The target, a BlaI/MecI/CopY family transcriptional regulator from Bacillota, or possibly one domain of it: MPNRYGLSDTELEIMEMIWSSQCPIYFNQILDFFNNNGKDWKKQTLHTHLSHLIEKGALDCKNEGRKKAYFPKLTREQLTQRYAKSFLNNAFNGSLNLFLSSLTGNKKDCTQEELDELRDFLNKD

The starting antibody Fv: VH: EVQLVESGGGLVQPGGSLRLSCAASGYTFDSPDMHWVRQAPGKGLEWVARVIPKFKLTSYNQKFKGRFTLSVDNSKNTAYLQMNSLRAEDTAVYYCARLLGGWWGQGTLVTVSS VL: DIQMTQSPSSLSASVGDRVTITCRSSQSISHSGYRNYLHWYQQKPGKAPKLLIYTTSNLASGVPSRFSGSGSGTDFTLTISSLQPEDFATYFCSQAQGDPLTFGQGTKVEIK

Structure prediction before any mutation:
Amino acid sequence: MPNRYGLSDTELEIMEMIWSSQCPIYFNQILDFFNNNGKDWKKQTLHTHLSHLIEKGALDCKNEGRKKAYFPKLTREQLTQRYAKSFLNNAFNGSLNLFLSSLTGNKKDCTQEELDELRDFLNKD
Amino acid sequence: EVQLVESGGGLVQPGGSLRLSCAASGYTFDSPDMHWVRQAPGKGLEWVARVIPKFKLTSYNQKFKGRFTLSVDNSKNTAYLQMNSLRAEDTAVYYCARLLGGWWGQGTLVTVSS
Amino acid sequence: DIQMTQSPSSLSASVGDRVTITCRSSQSISHSGYRNYLHWYQQKPGKAPKLLIYTTSNLASGVPSRFSGSGSGTDFTLTISSLQPEDFATYFCSQAQGDPLTFGQGTKVEIK
């Protein structure tokens, strides 16, 4: 089952490290952490995970001399929001009425204005 | 309220050692990272080291050539800076800080003199 | 290492003056994503530094709106639009993009 960010468990662990830092984190710092905590990763293994995170738009990097430094491209909140929008599209085929019906059940607790605001939010780029 | 309190400063002879402590409260100590920054009398600020306590991930200013070691005890919400082979130029006020949170301790003075 | 050079090293000004301090980095600081790593600090004698501006232009909590920051690439500016008595202090820029983190040498703002 995917987490609320749409990441693998390993990818989330990496991102939690990245989000916890006030500075970019270097490749070898990440590798050393995992290998000191029960993994036996080669550099290519970590490179593959980081590449997937970059492809997903969660992570970015910059060369600093001979080292790569990694930093977050999205906040936890932004990534959660993106995953929720993808879930709406996949689970409800983009049907806002079906999604809103699922949220409210059989009770009509929301005003039409509230439903319109939610629909507008969900359709934003 | 976030609070950072340094301790362990004092007078030490060249070649000696000293361990500084930074006790944190008012936030989840294991995140975000915490920094040691020093300021020699009448001088600017110089970064020493940082740790992300949850991951015990450390980074050091290589200027100190491995003389300083940063560690954490998450059960006490405390970081430690072990300083070895001290030199006169290490005389400074040492601050612990959460740079993006904007919280700095009051500093602890280290004096290295014969 | 990324070196940070502030200008001027000191200045004298009167209450109400507009004050501008510049910070130049030896390498580009600003990057894509939601973070850049250029910050400004204020320090009064005998006190620890205080965060003023983070990520080039964002005011830290409790900082008056007369402070502002701008810039990109290698050139960054801290501006105080109308200097107040409590603003006489030393100001530092910093970069947290690369190890070692570095600070400008400081700019002392004194009463004229």

The site on the target spanned helical residues such as Met17, Ser20, Gln29 and Phe33, a loop from Ser21 to Tyr26, and strand residues including Asp60, Lys62 and Phe71. VH faced the helices, VL faced the strands, and both touched the loop. Numbering is sequential along each chain, and residues without a VH or VL label belong to the target.

All structures and effects described here were computed, not measured in experiments. Each variant was built on and compared with the baseline, the best design up to that point.

Swapping VL Tyr37 to Phe left computed binding about the same. Both rings rested against Pro24 and Phe71 of the target, suggesting that the hydroxyl added little. Elsewhere, the backbone of VL's partner chain lost a hydrogen bond, from VH Leu99 to Gln22. The starting design remained the baseline.

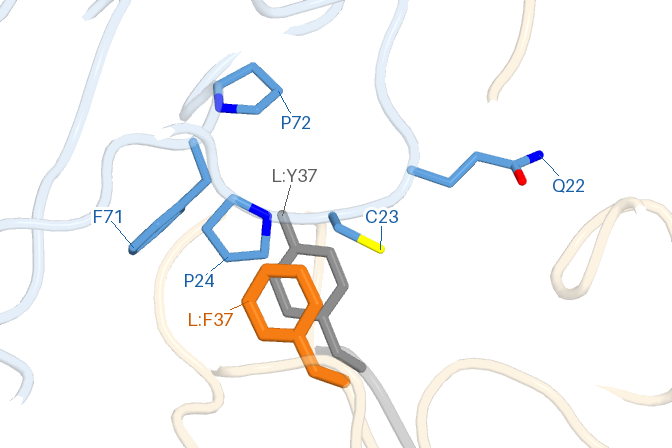
VL Tyr37 to Phe near Pro24 and Phe71, with the old side chain in gray, the new one in orange and target residues in blue. In every panel, a dashed line is a polar contact in that particular model; the description keeps to bonds found in a majority of the models.

When VL Tyr37 to Phe was paired with VL Ala96 to Thr, computed binding went up. The alanine had only grazed the target loop, whereas the larger threonine packed against Cys23. Since VL Phe37 alone had been neutral, the threonine probably supplied the gain, despite lost backbone hydrogen bonds to Gln22 and Lys62. Both swaps entered the baseline.

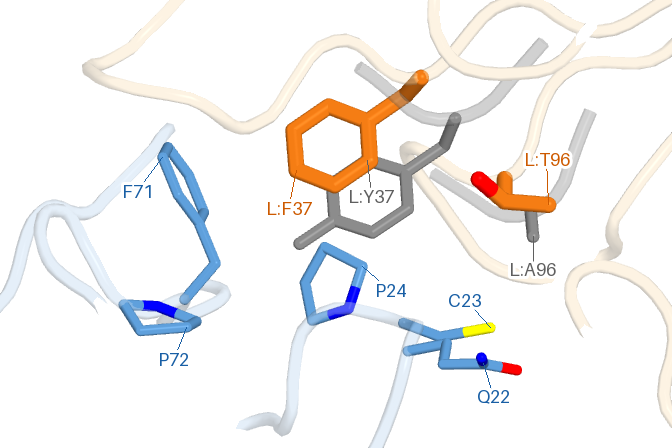
VL Tyr37 to Phe and VL Ala96 to Thr beside target Cys23, Pro24 and Phe71.

VL Tyr34 to Leu had essentially no predicted effect. Leucine covered Lys73, Leu74 and Thr75 as tyrosine had, and neighboring VL Arg35 came to rest on Phe71. An aromatic ring seemed unnecessary for this patch, but the swap offered no advantage and was not kept.

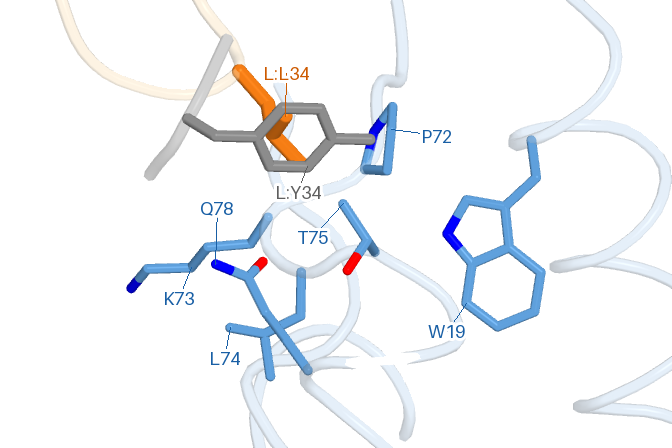
VL Tyr34 to Leu next to target Lys73, Leu74 and Thr75.

With VH Pro32 to Ala, computed binding again held steady. Proline had leaned on Gln22, while the smaller alanine merely brushed Ser20. The proline contact therefore appeared dispensable. The baseline was unchanged.

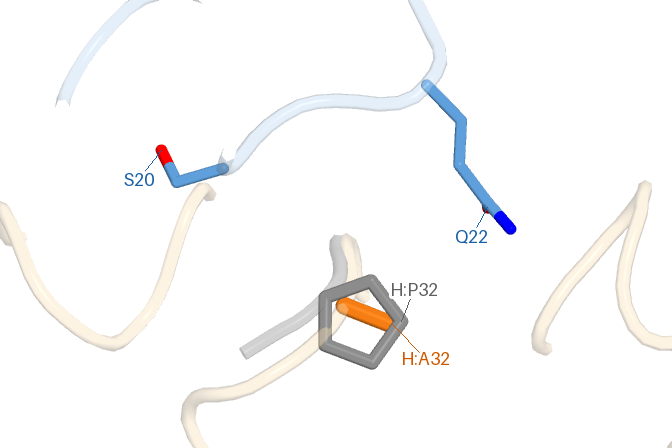
VH Pro32 to Ala near target Ser20 and Gln22.

A variant combining VH Ile52 to Tyr, VL Tyr34 to His and VL Phe37 to Leu was expected to reduce affinity sharply. It could not be placed reliably on the target and was discarded. In the baseline, VH Ile52 fitted against Ser20, Ser21 and Ile25, where a tyrosine may have been too bulky. The VL swaps also altered side chains lying on the Lys73 stretch and on Pro24 and Phe71, so no single cause could be assigned.

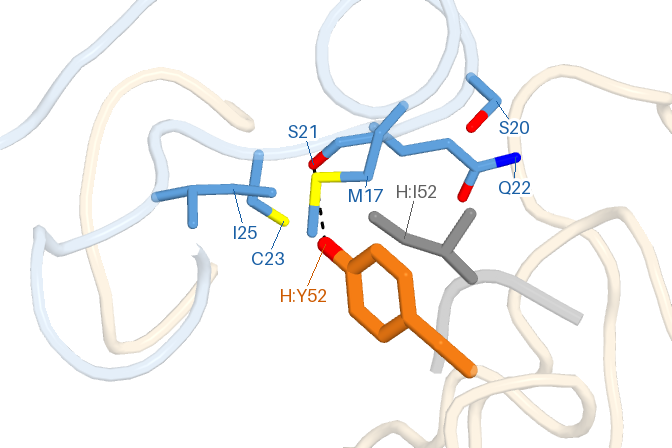
VH Ile52 to Tyr among target Ser20, Ser21 and Ile25.

For VH Asp33 to Asn, VH Leu57 to His and VL Phe37 to Ile together, the predicted effect was strongly negative. No dependable binding geometry emerged, and none was retained. VH Asp33 had hydrogen-bonded to Ser21 and the Gln22 backbone, and an amide would change that pattern of donors and acceptors. Histidine would also bring a polar ring to Met17, while isoleucine would remove the flat ring from Pro24 and Phe71. Any of these could have contributed.

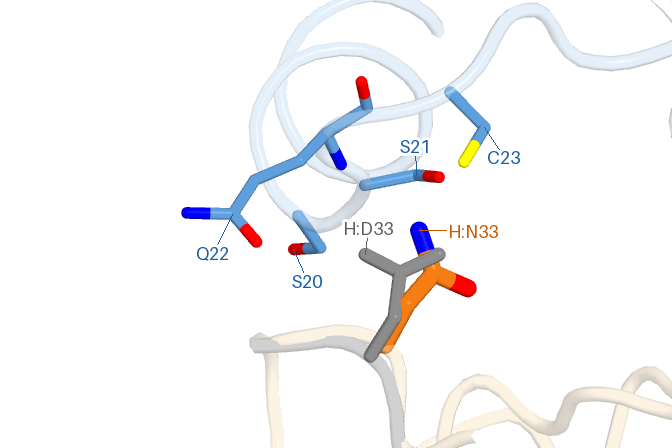
VH Asp33 to Asn, laid onto the earlier design's pose, with target Ser20 through Cys23.

Computed binding fell steeply with VH Lys54 to Leu plus VH Leu57 to His. The position of this Fv on the target was also uncertain, and the variant was dropped. VH Lys54 had made no lasting contact, whereas VH Leu57 had lain against Met17 and Gln29. That made the histidine, shared with the previous variant, the likelier culprit, although it was never tested alone.

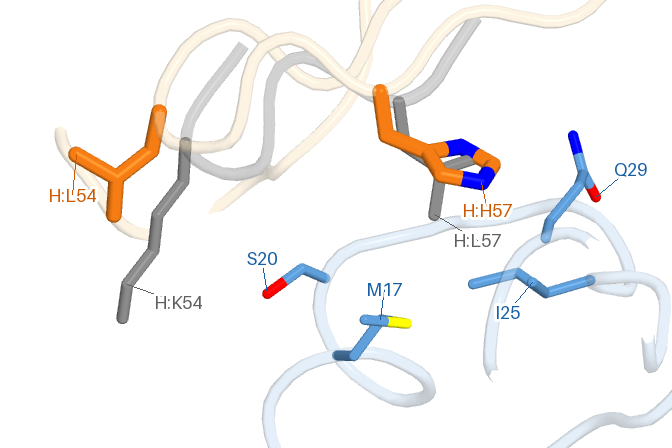
VH Leu57 to His and VH Lys54 to Leu, laid onto the earlier design's pose, near target Met17, Ile25 and Gln29.

The pair VL Ser32 to Pro and VL Leu101 to Tyr lowered computed binding. Serine had hydrogen-bonded to Asp60 and touched Phe71; proline, which has no donor, scarcely reached Asp60. The new tyrosine still met Cys23, but VH Arg50 no longer did, perhaps because of crowding. Fresh contacts from VL Ser30 and VL His31 apparently did not compensate, and the baseline stood.

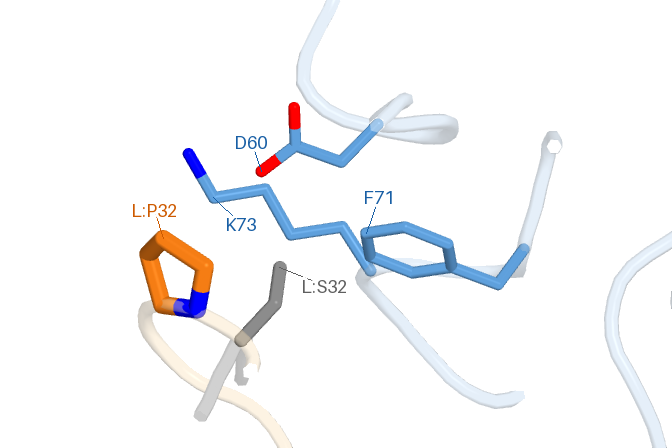
VL Ser32 to Pro beside target Asp60, Phe71 and Lys73.

Making VH Ile52 to Leu, VH Phe55 to Tyr and VL Asp99 to Thr at once was neutral for predicted affinity. The tyrosine stayed on Met17 and Phe33 and added a hydrogen bond to the Met17 backbone, but left Glu16 and Ser20. The leucine lost touch with Ile25, and the threonine hydrogen-bonded to Tyr26 without the aspartate's packing. VL Thr96 also slipped off Cys23. Gains and losses may have canceled, and the swaps were not adopted.

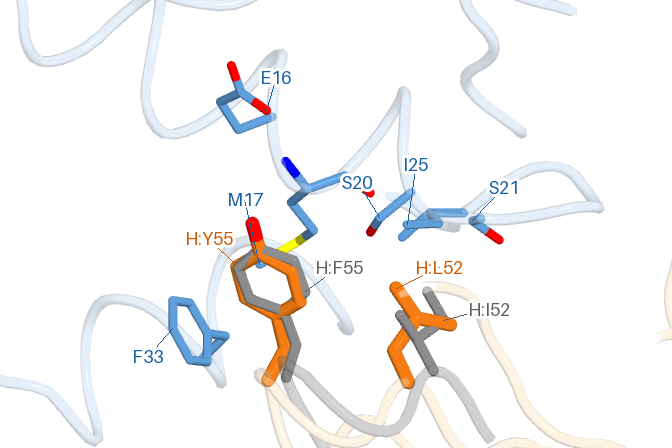
VH Phe55 to Tyr and VH Ile52 to Leu with target Met17, Ser20, Ile25 and Phe33.

VH Leu57 to Ile, on its own, was expected to enhance affinity. Both isomers contacted Met17 and Gln29, and the only other difference was that VL Leu101 left Cys23, so the contacts did not explain the gain. Branching closer to the backbone may have given a snugger or more rigid fit. This variant became the baseline.

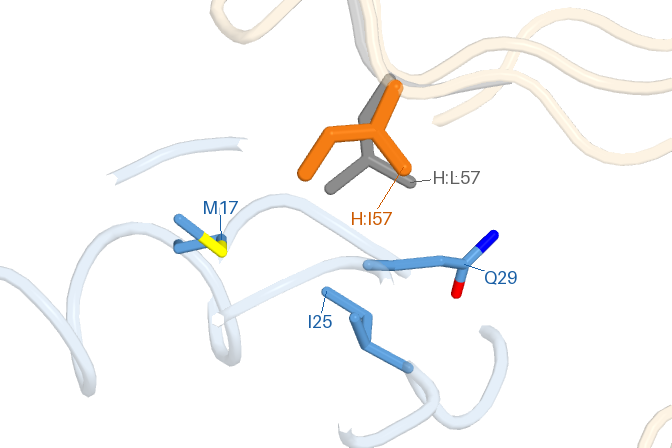
VH Leu57 to Ile near target Met17, Ile25 and Gln29.

Computed binding hardly moved with VL His31 to Phe. Neither ring held a persistent contact with the target, so the added hydrophobic surface presumably had nothing to bury against. VL Leu101 returned to Cys23 without evident benefit, and the histidine stayed.

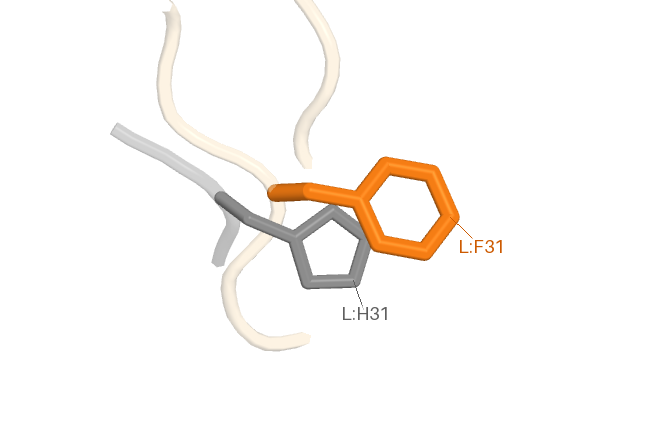
VL His31 to Phe, with no target residue close enough to be drawn.

The combination of VH Ile57 to Gly, VL Ser30 to Tyr and VL Tyr34 to Arg had a large negative predicted effect. Glycine gave up the packing on Met17 and Gln29, arginine abandoned Pro72, Leu74 and Thr75, and the new tyrosine only skimmed Lys62, on which serine had rested. The Fv shifted, gaining hydrogen bonds to Ser20 and Ser21 while VH Ile52 left Ile25. Those bonds seemed a poor substitute for packing lost on both chains, and the variant was set aside.

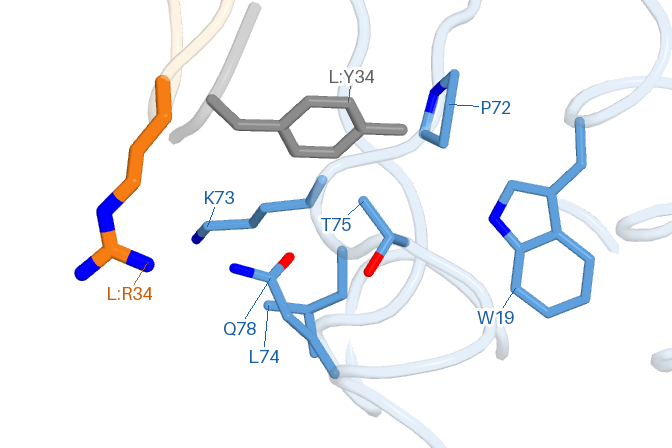
VL Tyr34 to Arg near target Pro72 through Thr75.

With VL Arg35 to Leu and VL Gln97 to Asp, computed binding went down. The leucine found Pro72, where arginine had had little contact with the target. The aspartate replaced glutamine's packing on Lys62 with a salt bridge and a backbone hydrogen bond, but it also sat near the like charge of Glu64. Repulsion may have outweighed the attraction, though the leucine could not be ruled out. Neither swap was kept.

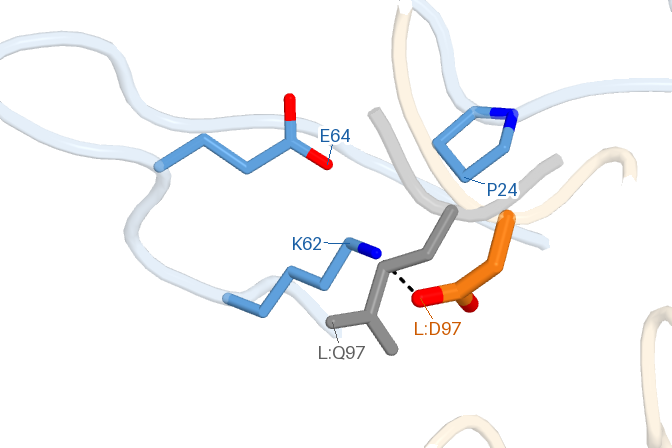
VL Gln97 to Asp with target Pro24, Lys62 and Glu64.

VH Thr58 to Val made no appreciable difference to predicted affinity. This position hydrogen-bonded to Gln29 through its backbone, which valine did equally well. VH Ser31 gained a bond to the Ser20 backbone, but the baseline kept its threonine.

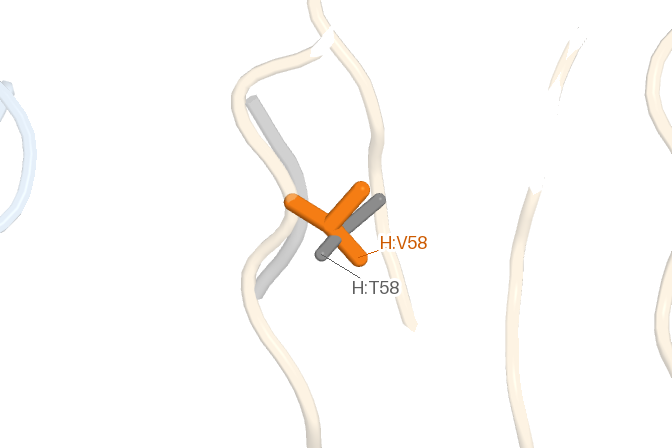
VH Thr58 to Val, with no target residue near enough to be drawn.

Introducing VH Ser59 to Lys with VH Leu100 to Asn sent computed binding far down. The model found no trustworthy arrangement for the complex, and the pair was dropped. The short serine had hydrogen-bonded to Gln29, and the leucine had packed on Gln22. A long, charged lysine might not have fitted, or a polar asparagine might have lost the packing; the two effects could not be separated.

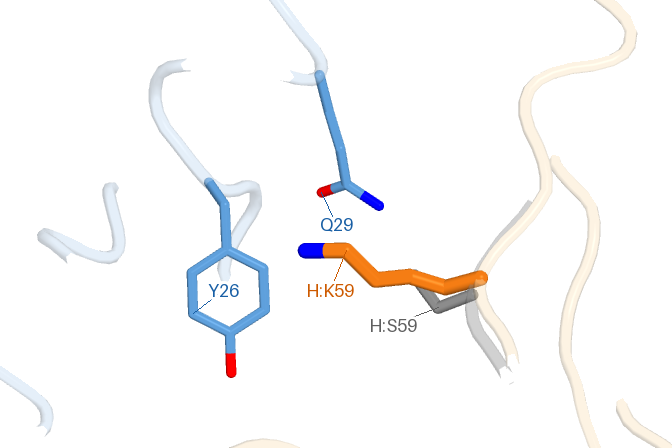
VH Ser59 to Lys, laid onto the earlier design's pose, near target Tyr26 and Gln29.

The predicted effect of VH Phe55 to Tyr, VH Leu99 to Gly and VL Gln97 to Tyr was positive. VH Tyr55 again hydrogen-bonded to the Met17 backbone while packing on Met17, Ser20 and Phe33. VL Tyr97 lay against Lys62 and added a backbone hydrogen bond to it, without bringing a charge toward Glu64.

VH Leu99 had lacked a stable contact, and glycine may have let the loop settle, since adjacent VH Leu100 now hydrogen-bonded to Gln22 through its backbone. VL His31 also bonded to the Cys61 backbone, while some packing on Ser20, Pro24 and Thr75 was lost. No swap could be credited individually, and all three joined the baseline.

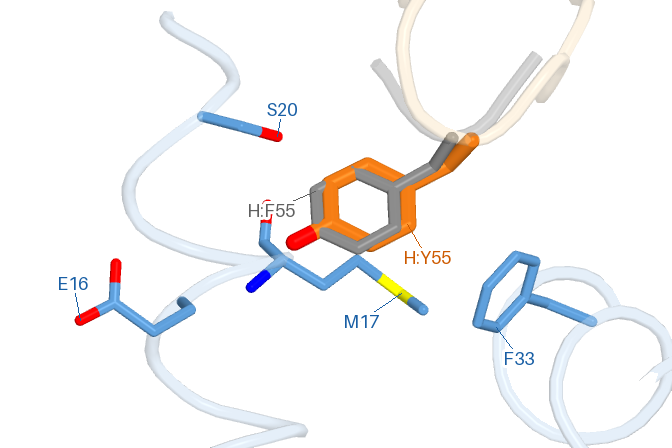
VH Phe55 to Tyr against target Glu16, Met17, Ser20 and Phe33.

VH Arg50 to Tyr together with VL Tyr97 to Glu was expected to reduce affinity greatly. Like the arginine, the tyrosine touched Cys23 and hydrogen-bonded to the Pro24 backbone, but VH Asp33 lost its hold on Ser21 and Cys23. The arginine may have helped position that aspartate. The glutamate formed a salt bridge with Lys62 and lost the backbone hydrogen bond, so once again an acid here accompanied a predicted decline. The baseline was retained.

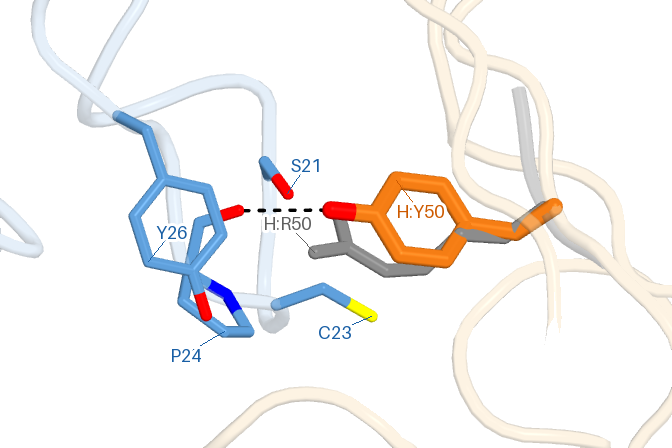
VH Arg50 to Tyr beside target Ser21, Cys23, Pro24 and Tyr26.

The best design overall carried VH Tyr55, Ile57 and Gly99 with VL Phe37, Thr96 and Tyr97. Its computed binding was far above that of the start, and its interface was modeled with confidence.

Its sequence: VH: EVQLVESGGGLVQPGGSLRLSCAASGYTFDSPDMHWVRQAPGKGLEWVARVIPKYKITSYNQKFKGRFTLSVDNSKNTAYLQMNSLRAEDTAVYYCARGLGGWWGQGTLVTVSS VL: DIQMTQSPSSLSASVGDRVTITCRSSQSISHSGYRNFLHWYQQKPGKAPKLLIYTTSNLASGVPSRFSGSGSGTDFTLTISSLQPEDFATYFCSQTYGDPLTFGQGTKVEIK

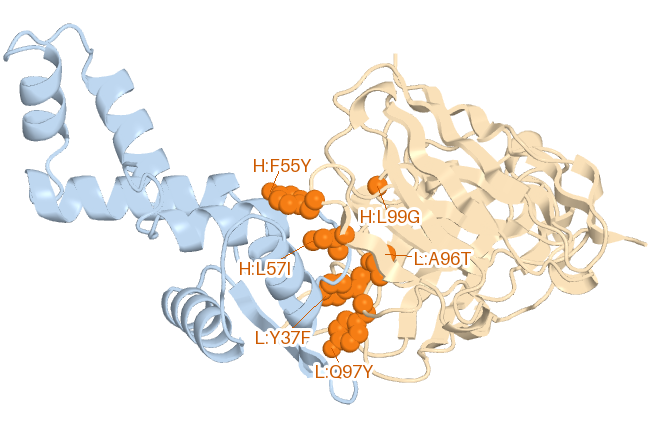
The final complex, with the target in pale blue, the Fv in pale orange and side chains that differ from the start as orange spheres.

On the target's helical side, the predictions favored an aromatic ring at VH 55 over Met17 and Phe33, and branched hydrophobic residues at VH 52 and 57. Isoleucine at VH 57 was the only single swap to raise computed binding. Gln29 was held by the small polar VH Ser59 and the backbone of VH 58.

At the central loop, they favored keeping VH Asp33, Arg50 and Leu100 around Ser21 to Pro24, with a modestly sized VL Thr96 against Cys23. VL Asp99 bonded to Tyr26 and Glu64 through its backbone. Along the strands, the preferred design had an uncharged ring at VL 97 on Lys62 and a largely nonpolar side chain at VL 34 near Lys73.

The predictions argued against histidine or glycine at VH 57, aliphatic replacements for the ring at VL 37, and acids at VL 97, although all were tested only alongside other swaps. The acids carried the broadest lesson: a salt bridge to Lys62, with Glu64 nearby, was not enough to improve predicted affinity.